# Side-chain swaps in a minibinder against a molluscan phosphatase

The target is a dual specificity protein phosphatase 3-like protein from Mollusca.

Target sequence: MASHDPDLLREVREYLHSNNDAMTSKPIPQGAYSLFSFPATPKHKYDEVYPGIVLGDHSAARSKEDLIEMGITHVVNTCMGAKFNMIDTSAEYFRDVGIKFFGFPGKDIFTYNLSQHFEKAADFIDEALKDNGKVYIHCMQGISRSGSTVLAFLMLKRDMPLKEAVKLVRAKREIFPNDGFLKQLCELNRKLHEKPS

Starting binder sequence: MSEKERLRKRREFIDFIISQLNRVQYIVNHRNGTISFDLFEAYGISEEEKKKVIAIFDAEREEVEKILEPYDKKLLKLLKEVQEELAKL

In silico complex, binder last:
């Protein structure tokens, strides 16, 4: 019956939509998604979603004082740039406080190839954790670009299947990657946890 | 309430407005993603038509960004002013 494998993407989308309580007060009917059923705004500016990994929005990202108080040693900026919906921080910006930095110009657009950055970002995060560091990973809202990047880290460095990684992070923060990023994460899951045969 | 507490509340308010301004773009992308992933197949949209519709979505997104960007910059300037005042305390 299955001519291709859309089931993982559908299942993850259904999980995220059925647990999107800030935008809907009632469960969405099975197999129905409203164009006006929007992802929830996270309750907190940031959340520790995995030991040593703090996922958050722009507010702490622009405050060296806040990051130092949080004990952050490493920053991952998944939306590096000066344009709208981007955050203009850099390795130079953090040099005077000794925070190590990795950044890329991720755009929260469903046609943007975010996956090109997953392996280098995951390497940076994994090295930070091995050094007993604490990572602040962010985008503008801490929902889509940075949420996807954390999921990719868990898949690449902690051998988690996508569904497990989504549930783990969603227990701590209301992430909701855009549909293009979800498709890219499903492809990564296929490459890592499914064999062609 | 102390001066520092008042300034921190102002920072929090400005941060919230920046978040709301930027959320407009997230909402547009969510709508377009839902259309692209659910409705193209349901309506039998050809690959040629998909490309045309996505180009329209890209044009819409670019116009929304152009409209919102000057206001985002003004909010960031206000945020910087509050952060500078907090640093004095």
């Amino acid at each position: 019956m299955a001519s291709h494998d859309p089931d993982l993407l559908r299942e993850v989308r259904e999980y995220l939509h059925s647990n999107n309580d800030a935008m809907t007060s009632k469960p969405i009917p099975q197999g129905a998604y409203s164009l006006f059923s929007f992802p929830a705004t996270p309750k907190h500016k940031y959340d520790e979603v995995y030991p040593g990994i703090v996922l958050g929005d722009h507010s702490a990202a622009r405050s060296k004082e806040d990051l130092i108080e949080m004990g952050i040693t490493h920053v991952v900026n998944t939306c590096m740039g000066a344009k709208f919906n981007m955050i203009d921080t850099s390795a130079e910006y953090f040099r005077d406080v000794g925070i190590k930095f990795f950044g890329f110009p991720g755009k929260d657009i469903f046609t943007y190839n975010l996956s090109q950055h997953f392996e280098k970002a995951a390497d940076f995060i994994d090295e930070a954790l091995k050094d007993n560091g604490k990572v602040y990973i962010h985008c503008m809202q801490g929902i889509s670009r940075s949420g996807s990047t954390v999921l990719a880290f868990l898949m690449l460095k902690r051998d988690m299947p996508l569904k497990e990684a989504v549930k783990l992070v969603r227990a701590k923060r209301e992430i909701f990657p855009n549909d293009g990023f979800l498709k890219q994460l499903c492809e990564l899951n296929r490459k890592l946890h499914e064999k062609p045969s | 309430m102390s001066e520092k507490e008042r300034l921190r509340k102002r920072r929090e308010f400005i941060d919230f407005i920046i978040s709301q301004l930027n959320r407009v773009q997230y909402i547009v992308n969510h709508r377009n993603g839902t259309i692209s992933f659910d409705l193209f197949e349901a309506y039998g949209i050809s690959e040629e038509e998909k490309k045309k519709v996505i180009a329209i979505f890209d044009a819409e997104r670019e116009e929304v960004e152009k409209i919102l960007e000057p206001y985002d910059k003004k909010l960031l300037k206000l945020l910087k002013e509050v952060q500078e005042e907090l640093a004095k305390l």

All structures and binding effects described here are computed, not measured.

## Step 1: Gly33 to Asn

The binder receives asparagine in place of Gly33, which only grazes the target's Phe110 and Asp179. Against the target, the variant is predicted to perform on par with the starting design, which remains the baseline. Asn33 rests against Phe110, but binder Asn22 loses its hydrogen bond to the backbone of target Asn85, so gain and loss may cancel.

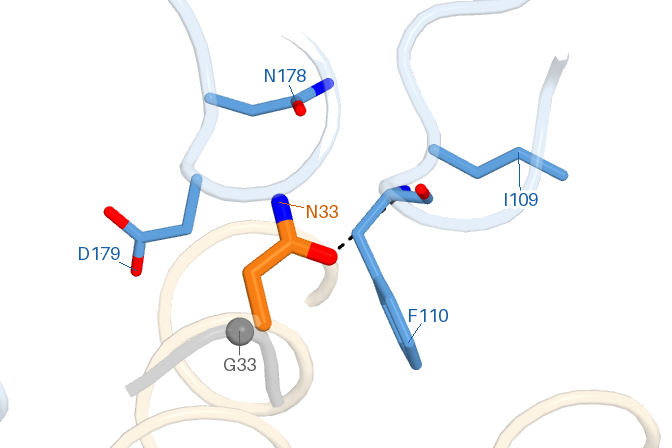
Binder Gly33 (old, gray) and its replacement asparagine (new, orange) are shown with target Ile109, Phe110, Asn178 and Asp179 (blue). Here and below, any dashes link polar atoms that lie close in one sampled model; the discussion ignores those that don't recur across predictions.

## Step 2: Lys4 to Arg, Arg11 to Lys, Asn22 to His

The binder takes arginine in place of Lys4, lysine in place of Arg11 and histidine in place of Asn22. Lys4 has no lasting contact, Arg11 forms a salt bridge with target Asp66, and Asn22 lies against target Phe84 and Met140 while hydrogen bonding to Asn85.

With these swaps, affinity will probably increase, and all three enter the baseline. Arg4 makes no lasting contact either, and Lys11 keeps the salt bridge. His22 still meets Phe84 and Met140, both presses against and hydrogen bonds to Asn85, and bonds through its backbone to target Gln141. A polar ring plausibly suits this mixed surface, but no single swap can be credited.

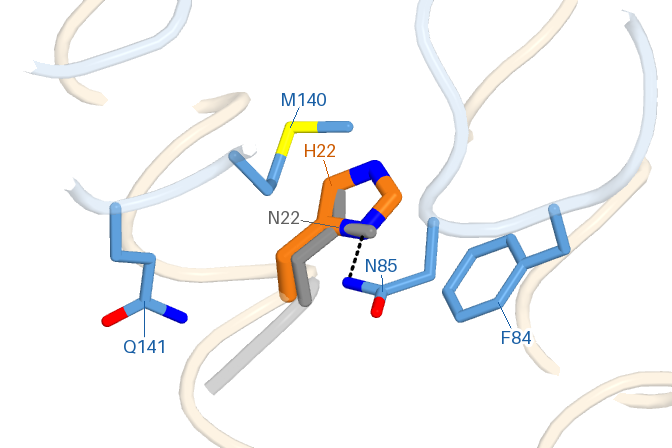
Histidine in place of binder Asn22 is shown with target Phe84, Asn85, Met140 and Gln141.

## Step 3: Asp15 to Arg, Ser19 to Gly, Arg61 to Ser

This step puts arginine in place of Asp15, glycine in place of Ser19 and serine in place of Arg61. On the target, Asp15 touches His58 and Ser59, Ser19 hydrogen bonds to His58, and Arg61 lies against Ile109.

The predicted effect on affinity is detrimental, and the baseline stands. Arg15 gains a salt bridge with target Asp66 but no longer packs against His58, Gly19 makes a backbone hydrogen bond to target Gln141, and Ser61 hardly reaches Ile109. Binder Gln83 also loses its hydrogen bond to the backbone of target Arg62. The lost contacts may outweigh the new ones.

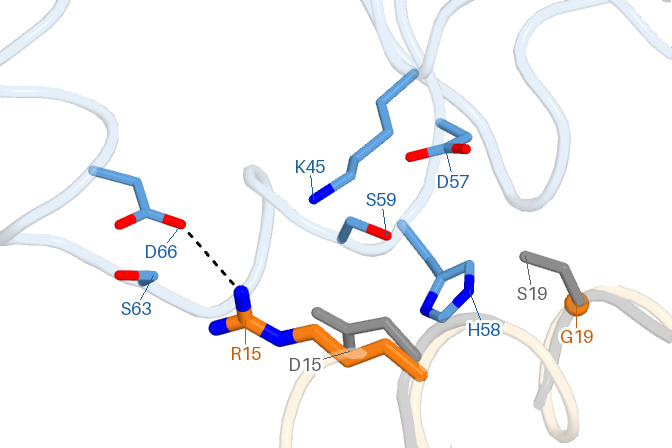
Arginine in place of binder Asp15 and glycine in place of Ser19 are shown with target Lys45, Asp57, His58, Ser59, Ser63 and Asp66.

## Step 4: Tyr26 to Phe

Phenylalanine goes in place of Tyr26, a first-helix residue that sits against target Pro39 and Ile143 and hydrogen bonds to the backbone of Phe176. Next to the baseline, the variant is predicted to bind better, and Phe26 is carried forward.

The ring keeps its contacts with Pro39 and Ile143, while the hydrogen bond disappears with the hydroxyl. Burying a hydroxyl means stripping away its water, and here the bond may not repay that cost.

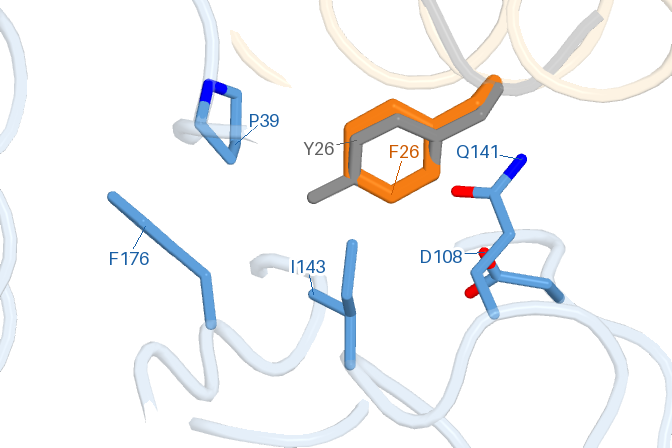
Phenylalanine in place of binder Tyr26 is shown with target Pro39, Asp108, Gln141, Ile143 and Phe176.

## Step 5: Ile27 to Leu

The swap is leucine in place of Ile27, which leans on target Phe38. The variant is expected to perform on par with the baseline and is not kept. Leu27 holds the same contact, and binder Phe26 now also meets target Gln141. Either isomer seems to give Phe38 an adequate nonpolar partner.

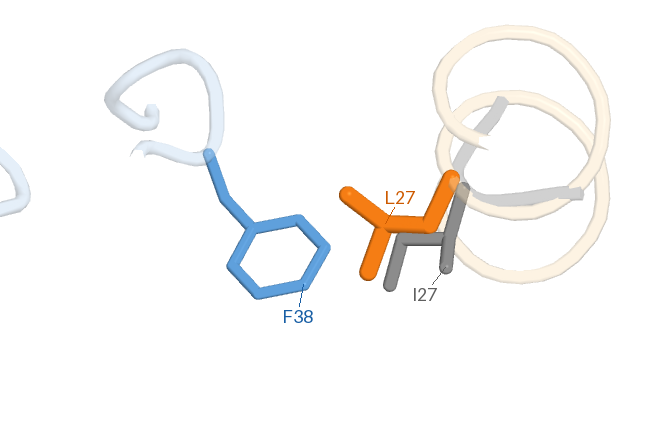
Leucine in place of binder Ile27 is shown with target Phe38.

## Step 6: Ser19 to Gly

Glycine in place of Ser19, the hydrogen-bond partner of target His58, is now tested alone. Affinity will probably stay put, and the baseline keeps serine. Gly19 trades that bond for a backbone bond to target Gln141. The hydroxyl appears dispensable, which points to the swaps at binder positions 15 and 61 as likelier causes of the loss in step 3.

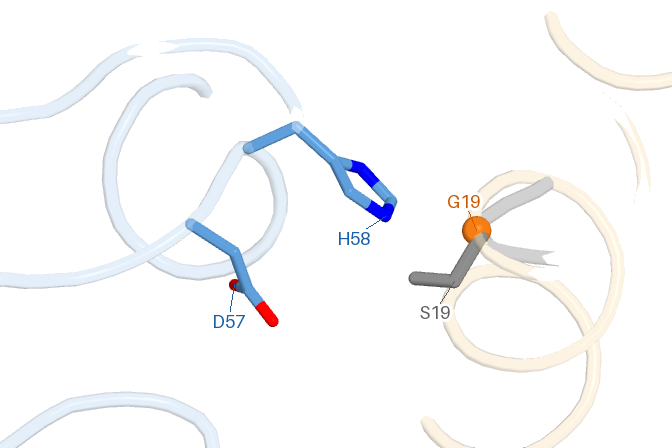
Glycine in place of binder Ser19 is shown with target Asp57 and His58.

## Step 7: Ile27 to Val

The binder receives valine in place of Ile27, its contact with target Phe38. No effect on affinity is expected, and isoleucine stays. Although smaller, Val27 still reaches Phe38, suggesting that exact aliphatic shape matters little here.

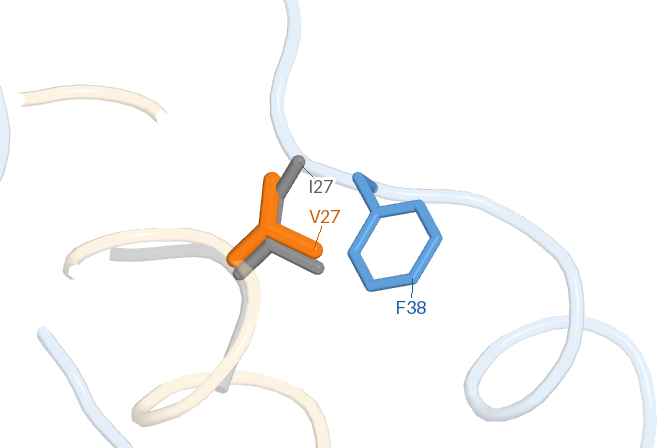
Valine in place of binder Ile27 is shown with target Phe38.

## Step 8: Lys11 to Gly, Glu12 to Asp, Asp58 to Asn

The binder takes glycine in place of Lys11, aspartate in place of Glu12 and asparagine in place of Asp58. In the current baseline, Lys11 only brushes target Ser59, Ser63 and Asp66, Glu12 skims target Lys45, and Asp58 has no lasting contact.

Next to the baseline, the variant is predicted to bind worse and is dropped. Asp12 forms a salt bridge with Lys45, but neither Gly11 nor Asn58 engages the target, and binder Gln83 again loses its bond to target Arg62. Glycine may loosen the first helix, though its part is not isolated.

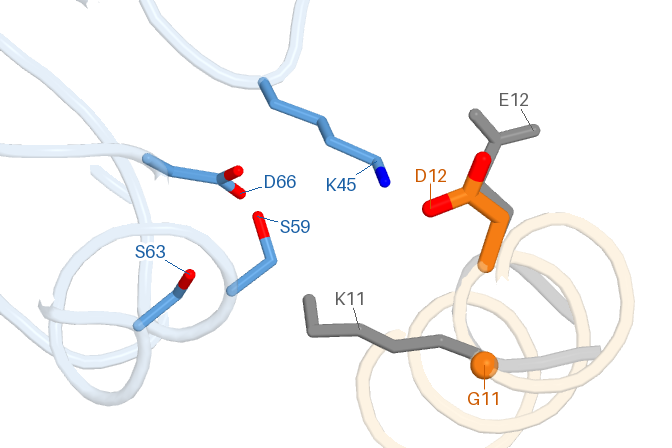
Glycine in place of binder Lys11 and aspartate in place of Glu12 are shown with target Lys45, Ser59, Ser63 and Asp66.

## Step 9: Gln25 to Leu

Leucine goes in place of Gln25, which rests on target Phe84. The variant's modelled performance matches the baseline, so glutamine is retained. Leu25 touches both Phe84 and Asn85. Several other binder residues already surround Phe84, which may leave little to gain from more nonpolar surface.

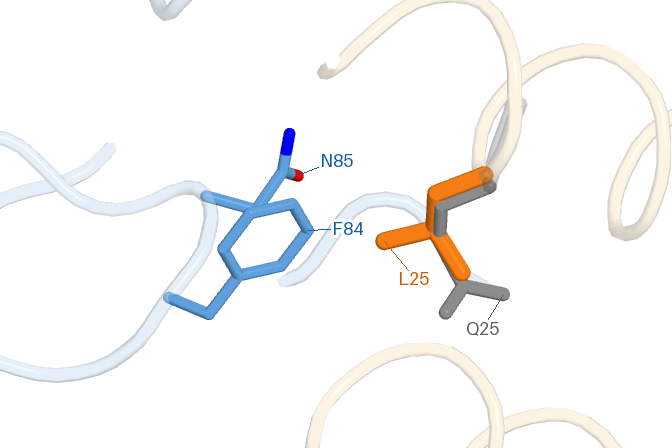
Leucine in place of binder Gln25 is shown with target Phe84 and Asn85.

## Step 10: Ser36 to Thr, Asp72 to Ser, Leu79 to Tyr

This step puts threonine in place of Ser36, serine in place of Asp72 and tyrosine in place of Leu79. The old residues respectively meet target Phe110, meet Phe84 and graze Arg62.

With these swaps, affinity will probably decrease, so none is kept. Thr36 and Ser72 keep their partners, and Tyr79 hydrogen bonds to the backbone of target Ser59. Binder Thr34, however, comes away from target Leu35. That lapse may contribute, but the contacts do not single out a cause.

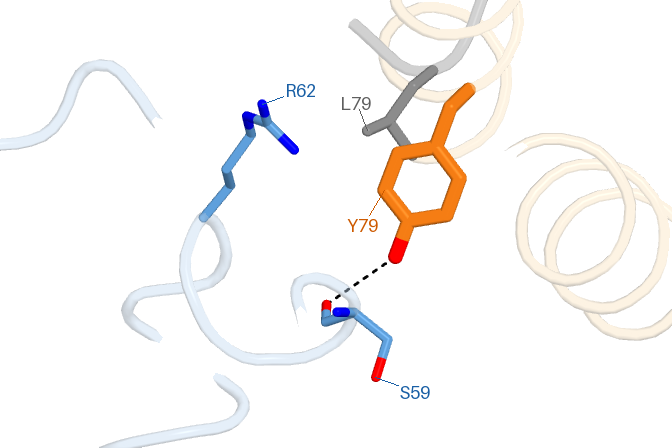
Tyrosine in place of binder Leu79 is shown with target Ser59 and Arg62.

## Step 11: Leu21 to Ile

The swap is isoleucine in place of Leu21, now in only faint contact with target Phe84. No effect on affinity is expected, and the baseline is unchanged. Ile21 sits more firmly against the ring, but as in step 9, extra packing in this region seems to add little.

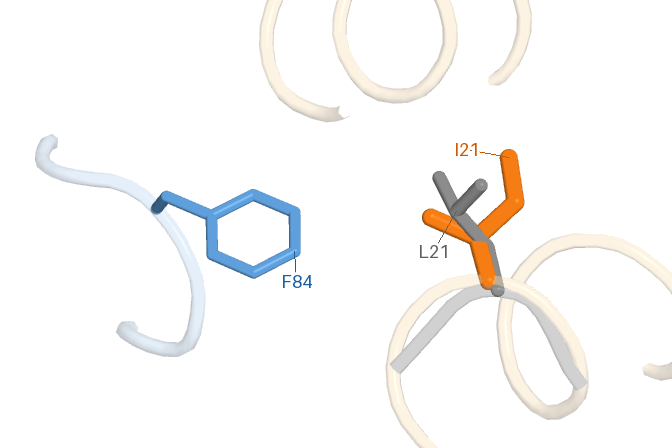
Isoleucine in place of binder Leu21 is shown with target Phe84.

## Step 12: Arg4 to Lys, His22 to Asn, Ser36 to Ala

Lysine in place of Arg4 and asparagine in place of His22 restore starting residues, alongside alanine in place of Ser36. Arg4 has no lasting contact, His22 engages target Phe84, Asn85, Met140 and Gln141, and Ser36 touches target Phe110.

The variant and the baseline are predicted to bind equally well, and the baseline stays. Lys4 remains unengaged, Asn22 keeps Phe84, Met140 and a hydrogen bond to Asn85, and Ala36 still meets Phe110. Binder Leu21 settles against Phe84. Histidine thus seems unnecessary in this setting, which cautions against crediting it with the gain in step 2.

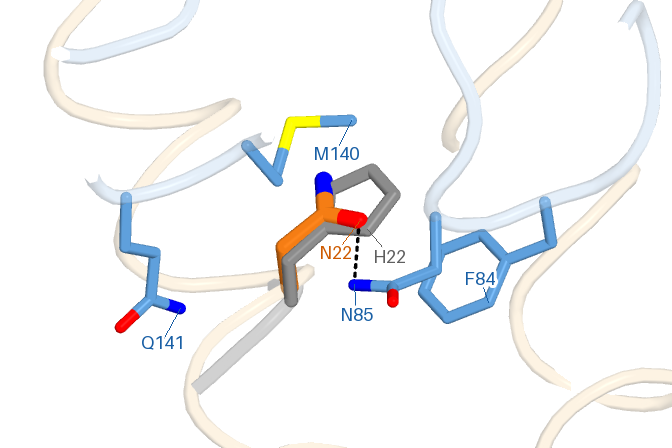
Asparagine in place of binder His22 is shown with target Phe84, Asn85, Met140 and Gln141.

## Step 13: Ile18 to Leu, Thr34 to Arg, Phe37 to Tyr

The binder takes leucine in place of Ile18, arginine in place of Thr34 and tyrosine in place of Phe37. On the target, Ile18 contacts His58, Thr34 contacts Ser34 and Leu35, and Phe37 lies against Phe110, Asp179, Gly180 and Lys183.

The variant is predicted to perform on par with the baseline and is not adopted. Leu18 keeps His58, while Tyr37 exchanges Phe110 for target Leu9. Arg34 hydrogen bonds to the backbone of target Ser34 and Ser37, and through its own backbone to Asp179, but approaches target Arg13. Repulsion between the arginines may offset the new bonds.

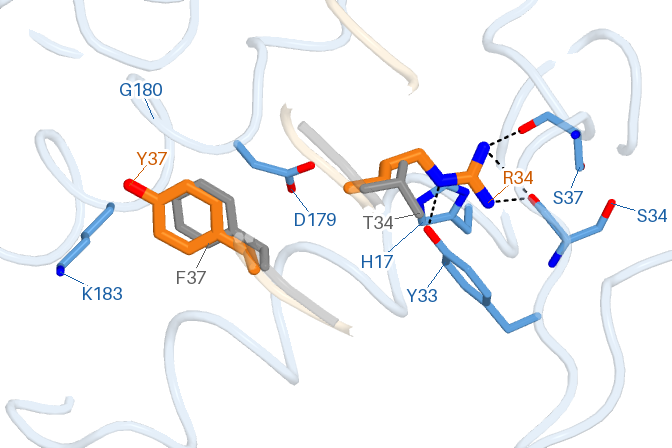
Arginine in place of binder Thr34 and tyrosine in place of Phe37 are shown with target His17, Tyr33, Ser34, Ser37, Asp179, Gly180 and Lys183.

## Step 14: Ile18 to Val, Ile27 to Val, Arg31 to Phe

Valine goes in place of both Ile18 and Ile27, and phenylalanine in place of Arg31. Ile18 touches target His58, while Ile27 rests on target Phe38 and Arg31 just brushes it.

Affinity will probably decrease, and the swaps are discarded. The binder shifts on the target: Val18 keeps His58, but Val27 moves to Leu35 and Phe36, and Phe31 meets Leu35. Binder His30 leaves target Phe38 and Pro39 for a hydrogen bond to Asp108, and binder Arg23 trades target Thr41 for the backbone of Phe36 and Phe38. Since Val27 is tolerated alone, Phe31, Val18 or the combination probably drives this less favorable arrangement.

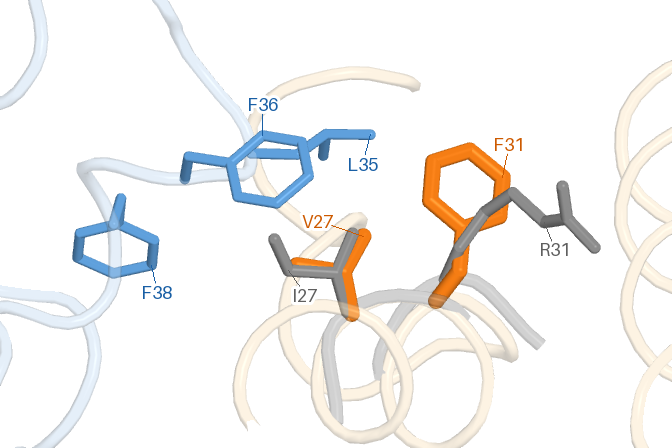
Valine in place of binder Ile27 and phenylalanine in place of Arg31 are shown with target Leu35, Phe36 and Phe38.

## Step 15: Ile27 to Val, Gly33 to Leu, Arg61 to Phe

This step puts valine in place of Ile27, leucine in place of Gly33 and phenylalanine in place of Arg61. On the target, Ile27 meets Phe38, Gly33 grazes Phe110 and Asp179, and Arg61 meets Ile109.

The predicted effect on affinity is strongly detrimental, and the baseline stands. Val27 and Phe61 keep their partners, and Leu33 contacts target Phe110 and Asn178. However, binder His30 loses target Phe38, and binder Thr34 loses target Leu35. Nonpolar bulk at position 33 or 61 may unseat this region. Position 33 tolerates asparagine, so size alone is an unlikely explanation there.

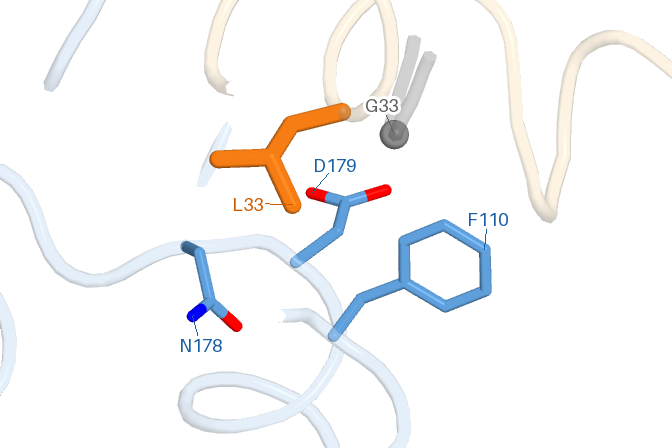
Leucine in place of binder Gly33 is shown with target Phe110, Asn178 and Asp179.

## Step 16: Glu12 to Arg

The binder receives arginine in place of Glu12, which scarcely reaches target Lys45. The variant is predicted to bind as well as the baseline, and glutamate stays. Arg12 forms no lasting contact, so this position is probably too peripheral for its charge to matter much.

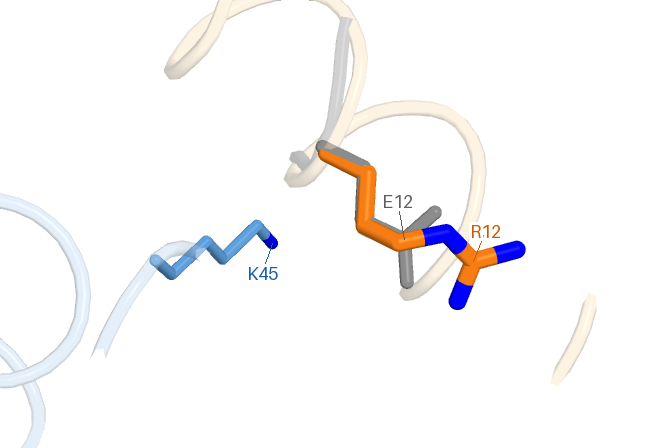
Arginine in place of binder Glu12 is shown with target Lys45.

## Step 17: Asp38 to His

Histidine goes in place of Asp38, which forms a salt bridge with target Arg13. Against the target, the variant is expected to perform on par with the baseline, and it is not kept. His38 hydrogen bonds to Arg13 and lies against it, which apparently makes up for the lost charge pairing.

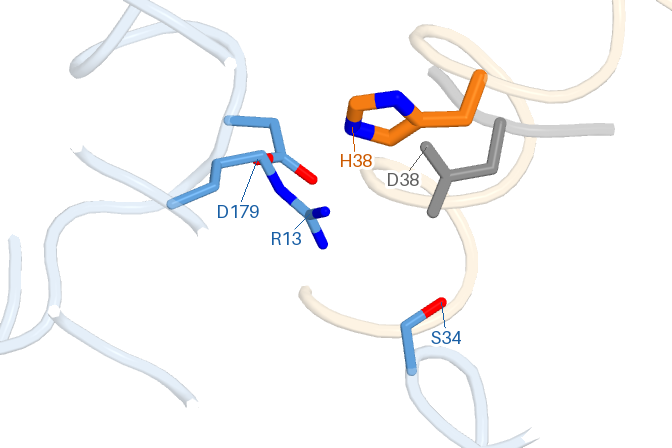
Histidine in place of binder Asp38 is shown with target Arg13, Ser34 and Asp179.

## The resulting design

The best design overall is the baseline set in step 4, carrying Arg4, Lys11, His22 and Phe26. It is predicted to bind better than the starting design, and its interface is modelled with confidence.

Final binder sequence: MSERERLRKRKEFIDFIISQLHRVQFIVNHRNGTISFDLFEAYGISEEEKKKVIAIFDAEREEVEKILEPYDKKLLKLLKEVQEELAKL

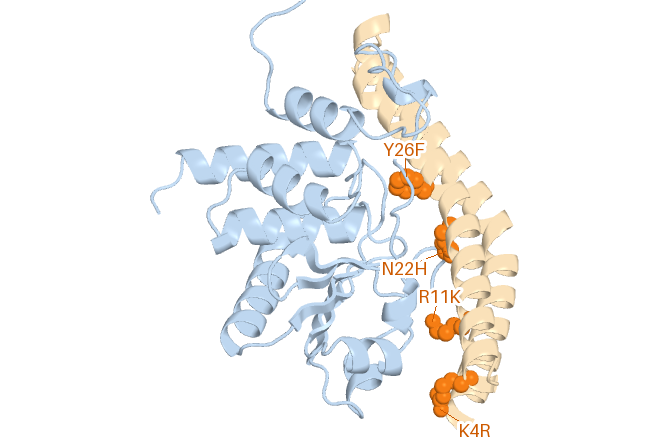
The final complex is shown with the target in pale blue, the binder in pale orange and the side chains that differ from the start as orange spheres.

## What the target wants from a binder

The predictions favor an interface carried mainly by the binder's first helix. The clearest preference is at position 26, where phenylalanine suits target Pro39 and Ile143 better than tyrosine. Position 22 accepts histidine or asparagine, both able to hydrogen bond to target Asn85 while touching Phe84 and Met140. Position 27 takes isoleucine, leucine or valine against target Phe38. Further along, the favored models have an aromatic ring at 37 near target Gly180 and Lys183, and aspartate or histidine at 38 facing target Arg13.

They also keep binder Asp15 and Ile18 against target His58, His30 against target Phe38 and Pro39, and Thr34 against target Leu35. From the second helix, Arg61 meets target Ile109, Glu65, Leu68 and Asp72 flank target Phe84, and Leu76 and Gln83 engage target Arg62.

The predictions argue against combinations that disturb the contacts of binder His30, Thr34 or Gln83, even when new salt bridges or hydrogen bonds appear. Glycine at 11, large nonpolar residues at 31 or 33, and replacements for Arg61 all warrant caution, although each is tested only alongside other swaps. Extra packing around target Phe84 brings no predicted gain.